# Substitution by substitution: a nanobody on the helix-and-strand face of a DUF4258 protein

The target is a DUF4258 domain-containing protein from Methanosarcinales. The binder, a nanobody, covers a face built from two pieces: the helix near the target's N-terminus (Lys3, Ala4, Ile6, Glu7, His8, Ile10, Ile11, His12) and a neighbouring stretch of loop and strand (Thr49, Ile50, Arg51, Val52). The face is greasy in the middle, where the isoleucines sit, and charged or polar around them.

Target: MWKADIEHAIIHGEIIEEYEEDKPYPSCLIYGKDKKGDPIHIVCAFSSTIRVITIYHPDENKWIEYKRRK

Starting binder: EVQLVESGGGLVQPGGSLRLSCAASGVTDSDNVMGWFRQAPGKGREFVATHEIYYGESRTNYADSVKGRFTISRDNAGNSVYLQMNSLRAEDTAVYYCLFADTEIGGEIILHQYWGQGTQVTVSS

Here is the predicted structure of the unmutated complex.
């Protein structure tokens, strides 16, 4: 997963879940696409900066249109 | 620290054109994203267009609502971004904000975002 794909997904992506109880900072799940157009999920923590926690390609068996949990 | 100055907004009739400019200072990484978001009264910020640079290559992205009407570009030095807005419609009325973003990669991956002060675009007959 490359710098440009991370930037693209965070900027153009859609927040599909919010995890307000996460410690030490609240986080959210962003749905976006990589440069090939494939779906990616990014979990980011929000403080004075945006910190990437994890990045993965969502499993279509677990997600409806890669945005809603089955 | 990145600072952004927007210009070019104004009042225009439907079907008219405007060109927005955004100059960035304090840029330290030539691999970055610049672009435009907009916010109409009572609404959240909405993506309009971005110009991404990565290892000397560029990519442009547009919201569906502006494709074919708006064109994003950069100057040769890469420190200014422009938005040519043609065939303007009433729904394009908003404050347009310049975005600059880059990513620090080290022990952690951190995205930094910087926003300009905004420039008003009003499309009205």
């Amino acid at each position: 997963m490359w710098k440009a794909d991370i930037e693209h997904a965070i900027i153009h992506g859609e927040i599909i879940e919010e995890y307000e109880e996460d410690k030490p900072y609240p986080s959210c799940l962003i749905y976006g696409k990589d440069k090939k157009g494939d779906p990616i999920h990014i979990v980011c923590a929000f403080s004075s900066t945006i910190r990437v926690i994890t990045i993965y390609h969502p499993d279509e068996n677990k997600w409806i249109e890669y945005k809603r949990r089955k | 620290e990145v600072q952004l100055v927007e210009s070019g907004g104004g009042l225009v009739q439907p079907g008219g054109s405007l060109r927005l400019s955004c100059a960035a200072s304090g840029v330290t990484d030539s691999d970055n994203v610049m672009g435009w978001f907009r916010q109409a009264p009572g609404k959240g910020r909405e993506f309009v267009a971005t110009h991404e640079i990565y290892y000397g290559e560029s990519r442009t992205n547009y919201a569906d609502s502006v494709k074919g009407r708006f064109t994003i570009s950069r100057d040769n030095a890469g420190n200014s971004v422009y938005l040519q807005m043609n065939s303007l419609r009433a729904e394009d009325t908003a404050v347009y904000y310049c975005l600059f973003a880059d990513t620090e990669i080290g022990g952690e991956i951190i995205l930094h975002q910087y926003w300009g002060q905004g420039t008003q675009v009003t499309v009205s007959s």

Both chains are numbered sequentially as shown, so the nanobody numbers are not from an antibody scheme. All structures and outcomes here are computed, not measured, and only experiments could confirm them.

In the starting model, CDR1 and CDR2 of the binder lie along the target's helix. CDR3 reaches both pieces, and its Ile109 and Leu111 pair backbone to backbone with target Val52 and Ile50. This design is the first incumbent. Each step below is compared with the incumbent of the moment.

## 1. I110M

Binder Ile110 is in CDR3, where its side chain rests against target Thr49. The substitution exchanges one apolar side chain for a longer, more flexible one.

Computed binding stays level, and the incumbent is kept. Met110 still rests against Thr49. The likely reason is that the two side chains are similar in polarity and meet the same single neighbour.

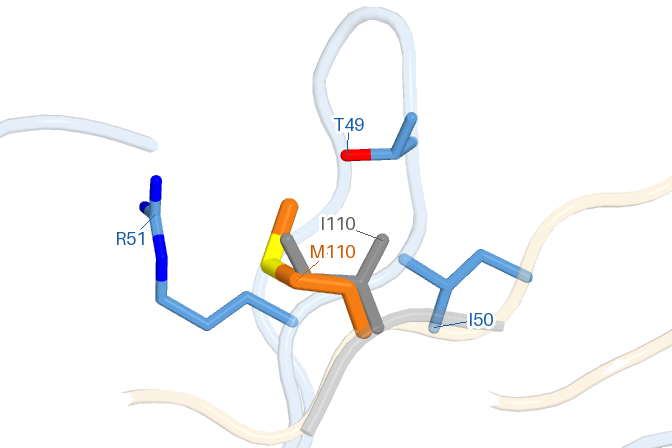
Close-up of I110M near target residues Thr49, Ile50 and Arg51, with the old side chain in gray, the new one in orange and the target in blue. These views use one predicted model apiece and draw its polar contacts as dashes; only those that persist from model to model count as bonds in the text.

## 2. D29N + R59H + L111N

Three binder loops change at once. Asp29 (CDR1) forms a salt bridge with target Lys3, and Arg59 (CDR2) lies against target His8. Leu111 (CDR3) nestles among target Glu7, Ile10 and Ile50, and its backbone pairs with that of Ile50.

The triple underperforms the incumbent in silico and is dropped. The model gives no dependable picture of the new contacts. One plausible cost is L111N, which puts a polar side chain beside two isoleucines, but the loss can't be assigned to any one of the three.

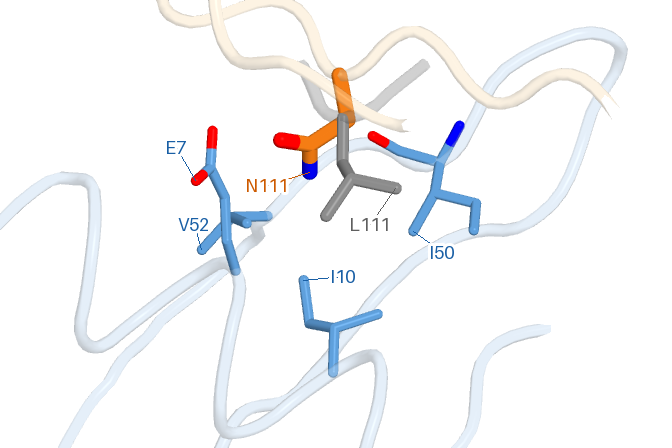
Close-up of L111N, laid onto the earlier design's pose, near target residues Glu7, Ile10, Ile50 and Val52.

## 3. A101W + I105Q

Both positions are in the binder's CDR3. Ala101 only grazes target Ile11, while Ile105 rests against target Lys3. The first substitution adds a large aromatic ring, and the second turns an apolar side chain polar.

The modelled interaction gets weaker, so the incumbent stays. The new contacts can't be read with confidence. Tryptophan may simply be too bulky for the space Ala101 occupies, though I105Q could equally be to blame.

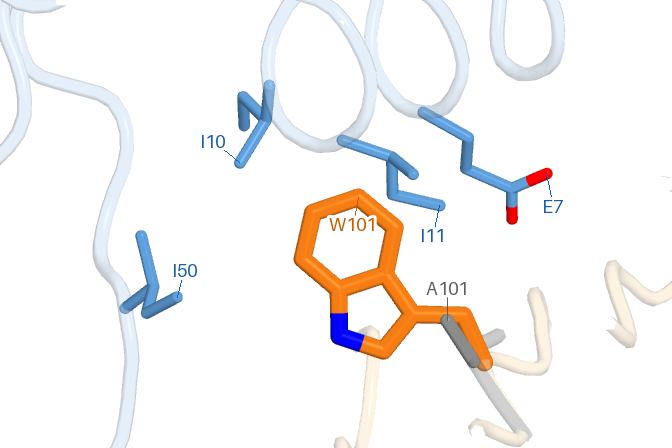
Close-up of A101W, laid onto the earlier design's pose, near target residues Glu7, Ile10, Ile11 and Ile50.

## 4. Y55D

Tyr55 is in the binder's CDR2 and has no lasting contact with the target. The substitution replaces an aromatic ring with a small, negatively charged side chain.

Computed binding goes up, and Y55D is carried forward in the new incumbent. Asp55 doesn't settle against the target either, and framework residue Phe37 of the binder even loses its contact with target Ile11. The contacts therefore don't explain the gain.

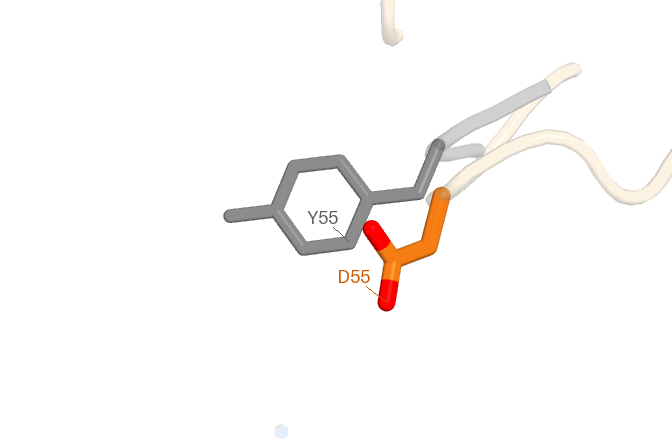
Close-up of Y55D, with no target residue close enough to be drawn.

## 5. D31N + T50S

Asp31 (CDR1) lies against target Lys3 and makes a hydrogen bond to it through its own backbone. Thr50 (CDR2) hydrogen-bonds to target His12 and also rests against it. Both substitutions are small: one removes a charge, the other a methyl group.

This pair is expected to hurt binding, and the incumbent stands. Asn31 still touches Lys3 but without the backbone hydrogen bond, and Ser50 keeps its hydrogen bond to His12 but not the packing. Binder Glu108 also loses its packing against target Arg51. The thinner contact at His12 may contribute, since serine is smaller than threonine, but the two changes aren't separated.

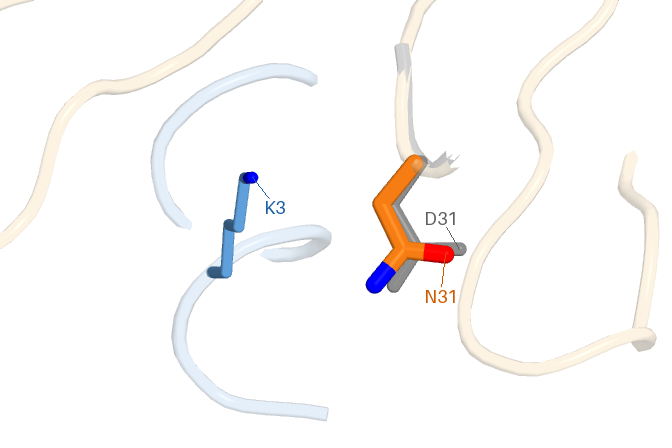
Close-up of D31N near target residue Lys3.

## 6. E57D + D102I + T103K

Glu57 (CDR2) has no lasting contact with the target. In CDR3, Asp102 grazes target Lys3 and Glu7. Its neighbour Thr103 is much busier: its backbone hydrogen-bonds to both of those residues, and its side chain hydrogen-bonds to Glu7 and rests against it.

Computed binding goes down sharply, and none of the three is kept. No trustworthy new contacts emerge. T103K brings a positive charge close to Lys3, which is also positive, so repulsion is a reasonable suspect, but D102I and E57D changed in the same step.

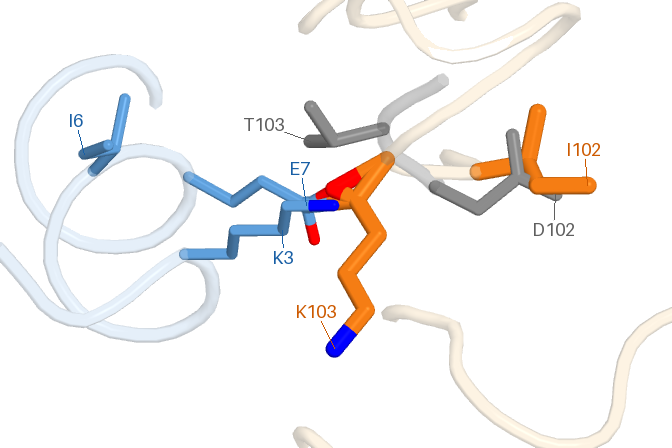
Close-up of T103K and D102I near target residues Lys3, Ile6 and Glu7.

## 7. T50Q + Y54D + I109V

Thr50 (CDR2) holds target His12 by a hydrogen bond and by packing. Tyr54 (CDR2) rests against target Lys3 and Ala4, and its side chain hydrogen-bonds to the backbone of Met1. Ile109 (CDR3) sits against target Ile6 and Val52 and pairs with Val52 through its backbone.

The triple underperforms the incumbent by a wide margin in silico and is set aside. The new contacts are too uncertain to describe. All three side chains change size at positions already in contact, and Y54D also gives up an aromatic ring, so the loss may be shared.

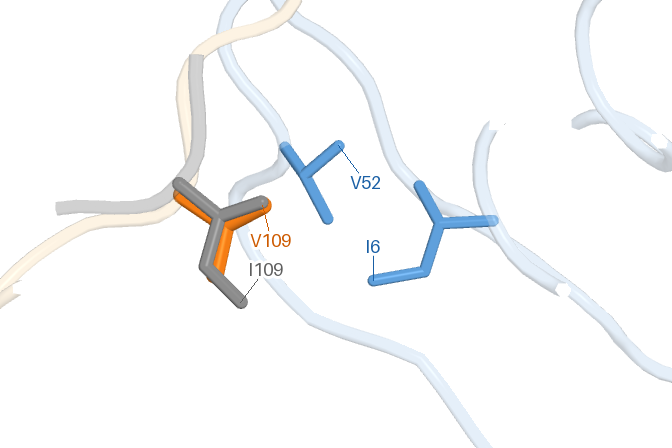
Close-up of I109V near target residues Ile6 and Val52.

## 8. E52D

Glu52 is in the binder's CDR2, where it hydrogen-bonds to target His8 and lies against it. Aspartate keeps the negative charge on a side chain one carbon shorter.

This single substitution makes the modelled interaction much weaker, and the incumbent remains. The model offers no reliable contact for Asp52. Because the charge is unchanged, the likely problem is reach: the shorter side chain may not engage His8 as glutamate does.

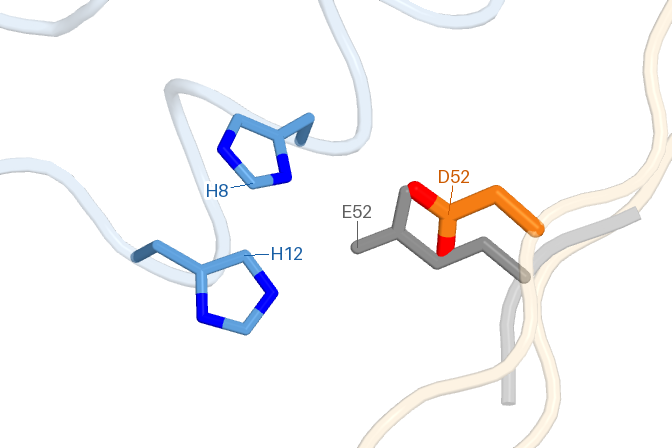
Close-up of E52D near target residues His8 and His12.

## 9. E108P

Glu108, in the binder's CDR3, forms a salt bridge with target Arg51 and packs against it. Proline has no charge and makes the backbone more rigid.

Computed binding drops heavily, and the incumbent is unchanged. Pro108 has no contact that can be trusted. With a single substitution the loss belongs to this position, and the missing negative charge opposite Arg51 is the most natural explanation.

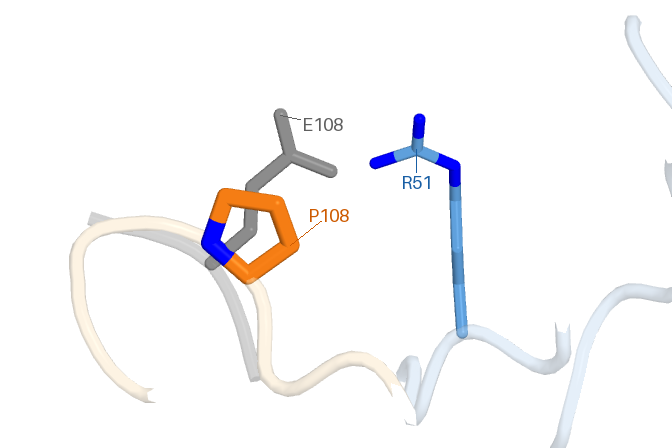
Close-up of E108P near target residue Arg51.

## 10. S30D

Ser30 is in the binder's CDR1 and has no lasting contact with the target. The substitution adds a negative charge there.

In silico the variant performs about as well as the incumbent, which is retained. Asp30 doesn't make a stable contact either. A side chain that stays clear of the target before and after would be expected to matter little.

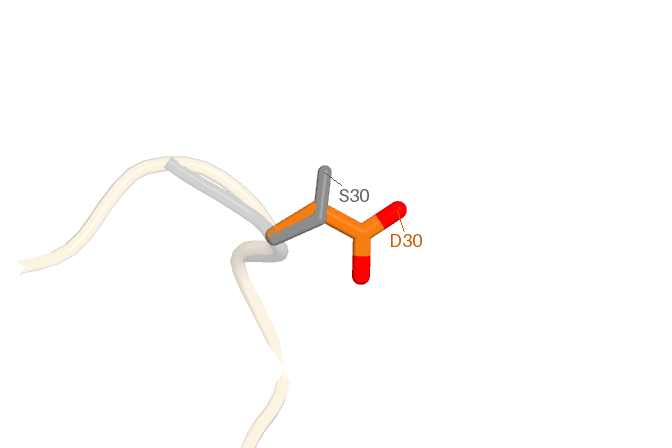
Close-up of S30D, with no target residue close enough to be drawn.

## 11. D31N + I105Y

Asp31 (CDR1) again starts with its backbone hydrogen bond to target Lys3 and its packing there. Ile105 (CDR3) rests against the same lysine. This time D31N is joined by an aromatic side chain that can also hydrogen-bond.

The prediction shows no real change, so the pair isn't adopted. Tyr105 rests against Lys3 and its side chain hydrogen-bonds to that residue's backbone. Asn31, however, now only skims target Glu7, and two other links to Lys3 disappear: the Asp29 salt bridge and a Thr103 backbone hydrogen bond. Gains and losses around Lys3 may roughly cancel.

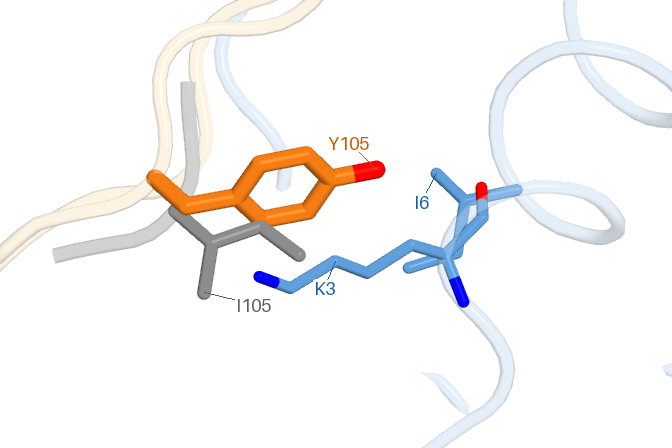
Close-up of I105Y near target residues Lys3 and Ile6.

## 12. D102Y + H112R

Both residues are in the binder's CDR3 and both touch the target only lightly, Asp102 at Lys3 and Glu7, His112 at Thr49. The substitutions bring in an aromatic ring and a long, positively charged side chain.

Computed binding holds steady, and the incumbent stays in place. Tyr102 makes slight contact with Glu7 alone, while Arg112 now packs against Thr49. Elsewhere, Asp31 loses its backbone hydrogen bond to Lys3. The added contact and the lost one may offset each other.

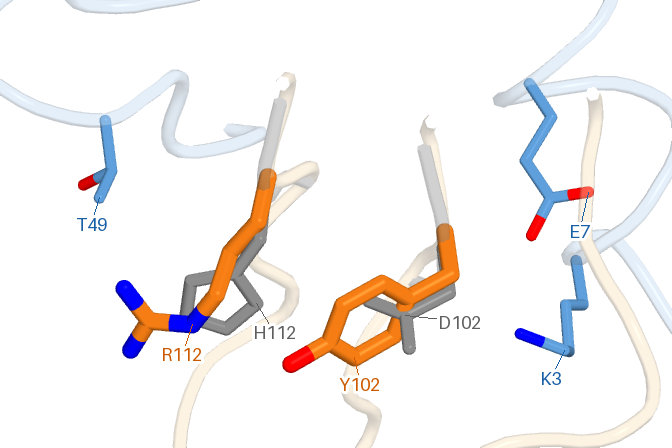
Close-up of D102Y and H112R near target residues Lys3, Glu7 and Thr49.

## 13. T50Y + L99F + L111V

Thr50 (CDR2) is the binder's hydrogen-bonding and packing partner for target His12. Leu99 (CDR3) touches target Ile11 lightly. Leu111 (CDR3) fills the space among target Glu7, Ile10 and Ile50, with its backbone paired to Ile50.

The combination is predicted to bind far less well, and all three substitutions are discarded. Their contacts can't be modelled with confidence. Two side chains grow and one shrinks, so a poorer fit in size is plausible, but no single change can be singled out.

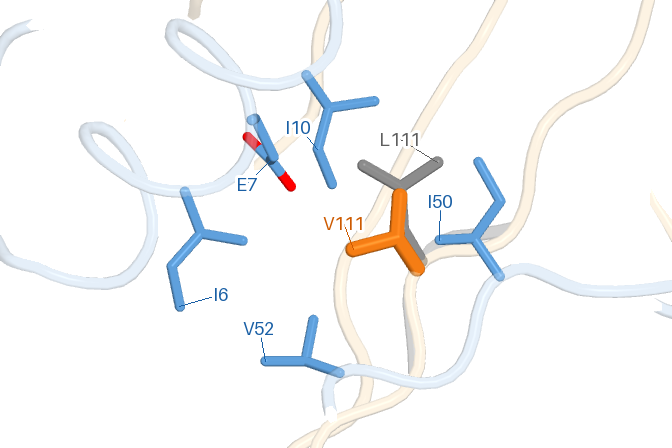
Close-up of L111V near target residues Ile6, Glu7, Ile10, Ile50 and Val52.

## 14. R59P + L111P

Arg59 (CDR2) lies against target His8, and Leu111 (CDR3) has the same packing and backbone pairing as before. Both become proline.

The modelled interaction weakens greatly, and the incumbent survives. Neither proline has a contact worth relying on. Proline restricts the backbone, which is a likely handicap at Leu111, where the backbone itself binds the target, although R59P may add to the damage.

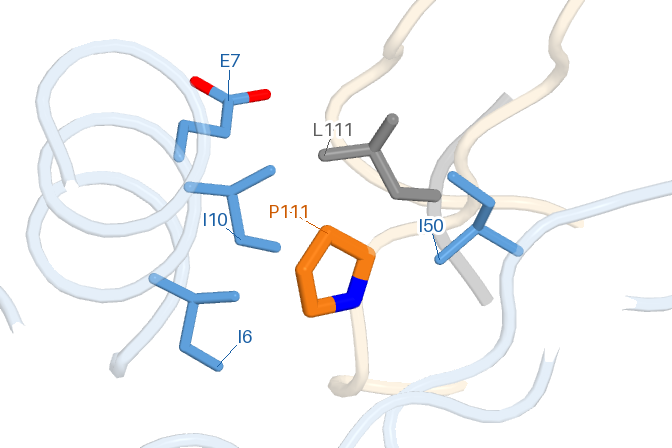
Close-up of L111P near target residues Ile6, Glu7, Ile10 and Ile50.

## 15. L99R

Leu99, in the binder's CDR3, makes only light contact with target Ile11. The substitution swaps an apolar side chain for a long, positively charged one.

On its own, L99R is expected to hurt binding badly, and the incumbent holds. Arg99 has no well-defined contact. The likeliest reason is polarity: a charged side chain is poor company for an isoleucine.

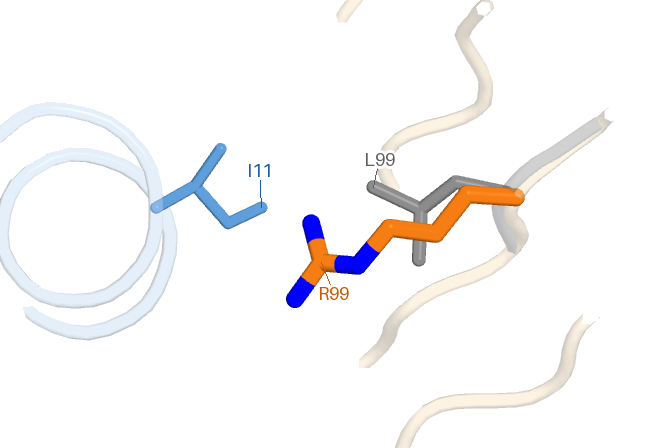
Close-up of L99R, laid onto the earlier design's pose, near target residue Ile11.

## 16. D31Q + Q113R

Asp31 (CDR1) contacts target Lys3 by packing and by its backbone hydrogen bond. Gln113 (CDR3) rests against target Ile50. One substitution removes a negative charge, and the other adds a positive one.

The pair outperforms the incumbent in silico, and both substitutions are carried forward. Gln31 keeps both contacts with Lys3, and Arg113 still rests against Ile50, while binder Tyr54 loses its packing on Lys3. Nothing in these contacts accounts for the improvement, and the two changes can't be told apart.

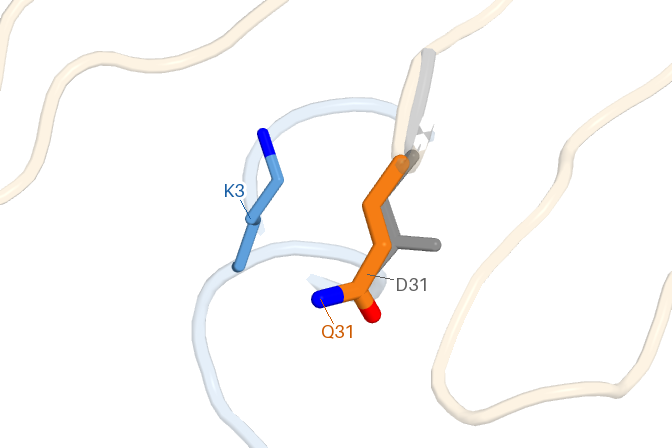
Close-up of D31Q near target residue Lys3.

## 17. V33L + R113Y

Val33 (CDR1) packs against target Glu7 and Ile11. Arg113 (CDR3), brought in by the previous step, lies against target Ile50. The substitutions give a larger apolar side chain and an aromatic one.

Computed binding goes up again, and this pair joins the incumbent. Leu33 keeps the same neighbours, and Tyr113 covers Thr49 as well as Ile50. Asp102 gains a salt bridge with Lys3, though it also sits near the like-charged Glu7, while the Asp29 salt bridge and a Thr103 backbone hydrogen bond to Lys3 are lost. Larger apolar and aromatic surfaces beside isoleucines probably help, with the credit undivided.

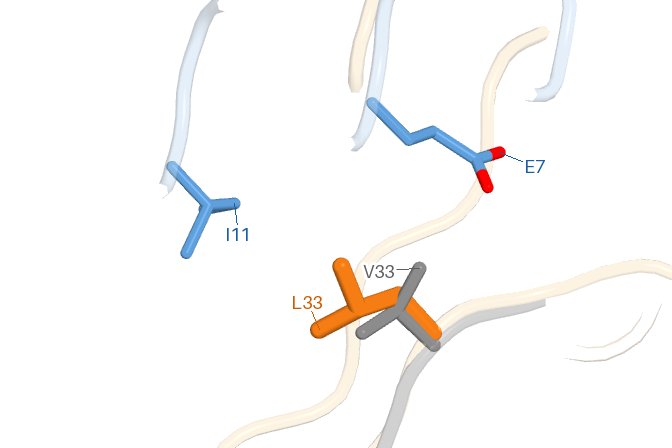
Close-up of V33L near target residues Glu7 and Ile11.

## 18. Y54E + A101L + D102E

Tyr54 (CDR2) now rests against target Ala4 and Lys35. In CDR3, Ala101 just reaches target Glu7, and Asp102 has its salt bridge with Lys3 alongside the unfavourable closeness to Glu7.

The triple is predicted to bind better than the incumbent and replaces it. Glu54 forms a salt bridge with Lys35, packs against Ala4 and hydrogen-bonds through its side chain to Ala4's backbone. Leu101 packs against Glu7 and Ile11, while Glu102 only brushes Glu7. Asp29 regains its salt bridge with Lys3, and Thr103 its backbone hydrogen bond there, but Gln31 loses its own. A negative charge facing Lys35 and more apolar surface at Ile11 are sensible reasons, though the three changes remain unseparated.

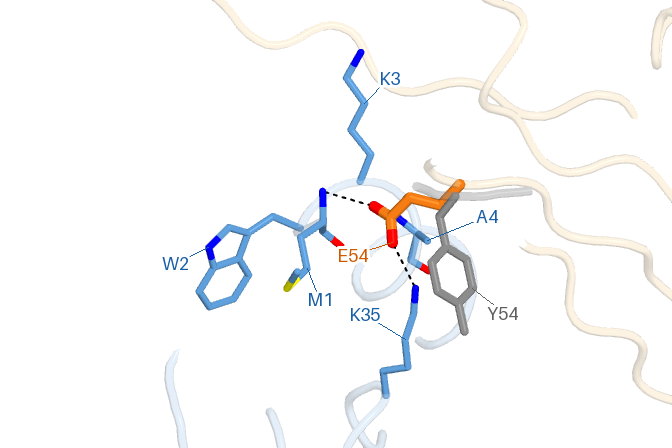
Close-up of Y54E near target residues Met1, Trp2, Lys3, Ala4 and Lys35.

## 19. G107P + E108D

Gly107 (CDR3) has no lasting contact with the target. Its neighbour Glu108 forms the salt bridge with target Arg51 and packs against it.

Computed binding is essentially unchanged, and the incumbent isn't replaced. Pro107 remains clear of the target. Asp108 preserves the salt bridge but not the packing. Keeping the negative charge opposite Arg51 may be what keeps the pair level.

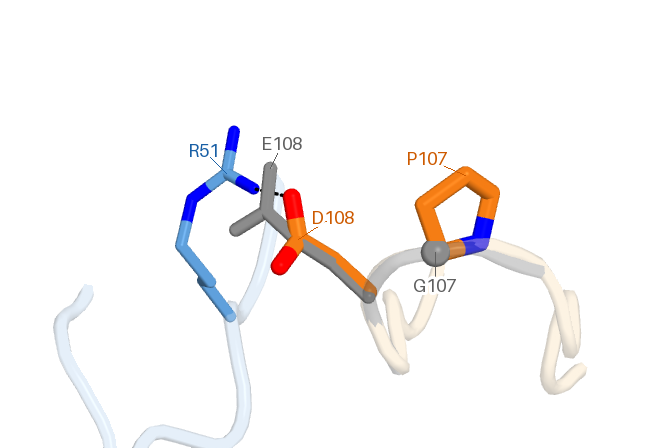
Close-up of E108D and G107P near target residue Arg51.

## The best design

The overall best is the design from step 18. It differs from the start by D31Q, V33L, Y54E, Y55D, A101L, D102E and Q113Y, and its computed binding is far better than the starting design's.

Final binder: EVQLVESGGGLVQPGGSLRLSCAASGVTDSQNLMGWFRQAPGKGREFVATHEIEDGESRTNYADSVKGRFTISRDNAGNSVYLQMNSLRAEDTAVYYCLFLETEIGGEIILHYYWGQGTQVTVSS

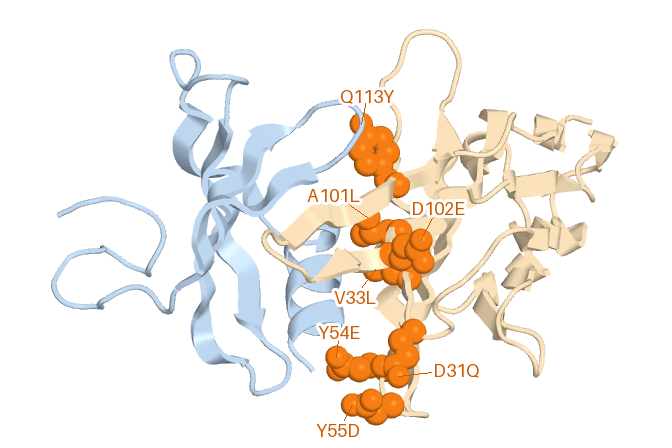
The whole final complex, with the target in pale blue, the binder in pale orange and the side chains that differ from the start as orange spheres.

## What this target wants from a binder

The predictions favor apolar side chains over the greasy middle of the site. Leucines at binder positions 33 and 101 lie over target Ile11 in the best design, Ile109 covers Ile6 and Val52, and Leu111 sits among Ile6, Ile10 and Ile50. Position 99 should stay apolar but not be enlarged casually: arginine alone is very costly there, and phenylalanine appears in a losing trio. At 111, asparagine, valine and proline all sit in losing combinations, so leucine is the safe choice, though never tested alone. An aromatic at 113, beside Thr49 and Ile50, comes with a gain shared with V33L.

Around that middle, charge and length matter. Glu52 should stay glutamate for His8, since even aspartate is much worse. Position 108 needs a negative charge for Arg51: proline fails, while aspartate holds level alongside G107P. Glutamate at 54 suits Lys35, whereas aspartate there was part of a losing trio tried on an earlier incumbent. Asp29 offers a salt bridge to Lys3.

Thr50, beside His12, and Thr103, beside Lys3 and Glu7, are best left alone, because every combination that changed them lost, although neither was isolated. Position 31 is more tolerant, with glutamine part of a winning pair. Ile110 accepts methionine, and Ser30 accepts aspartate.

The things to avoid are charge beside Ile11, a shortened side chain at 52 and the loss of the negative charge at 108. Y55D is a reminder that a residue with no steady contact can still shift the prediction, for reasons the contacts don't show.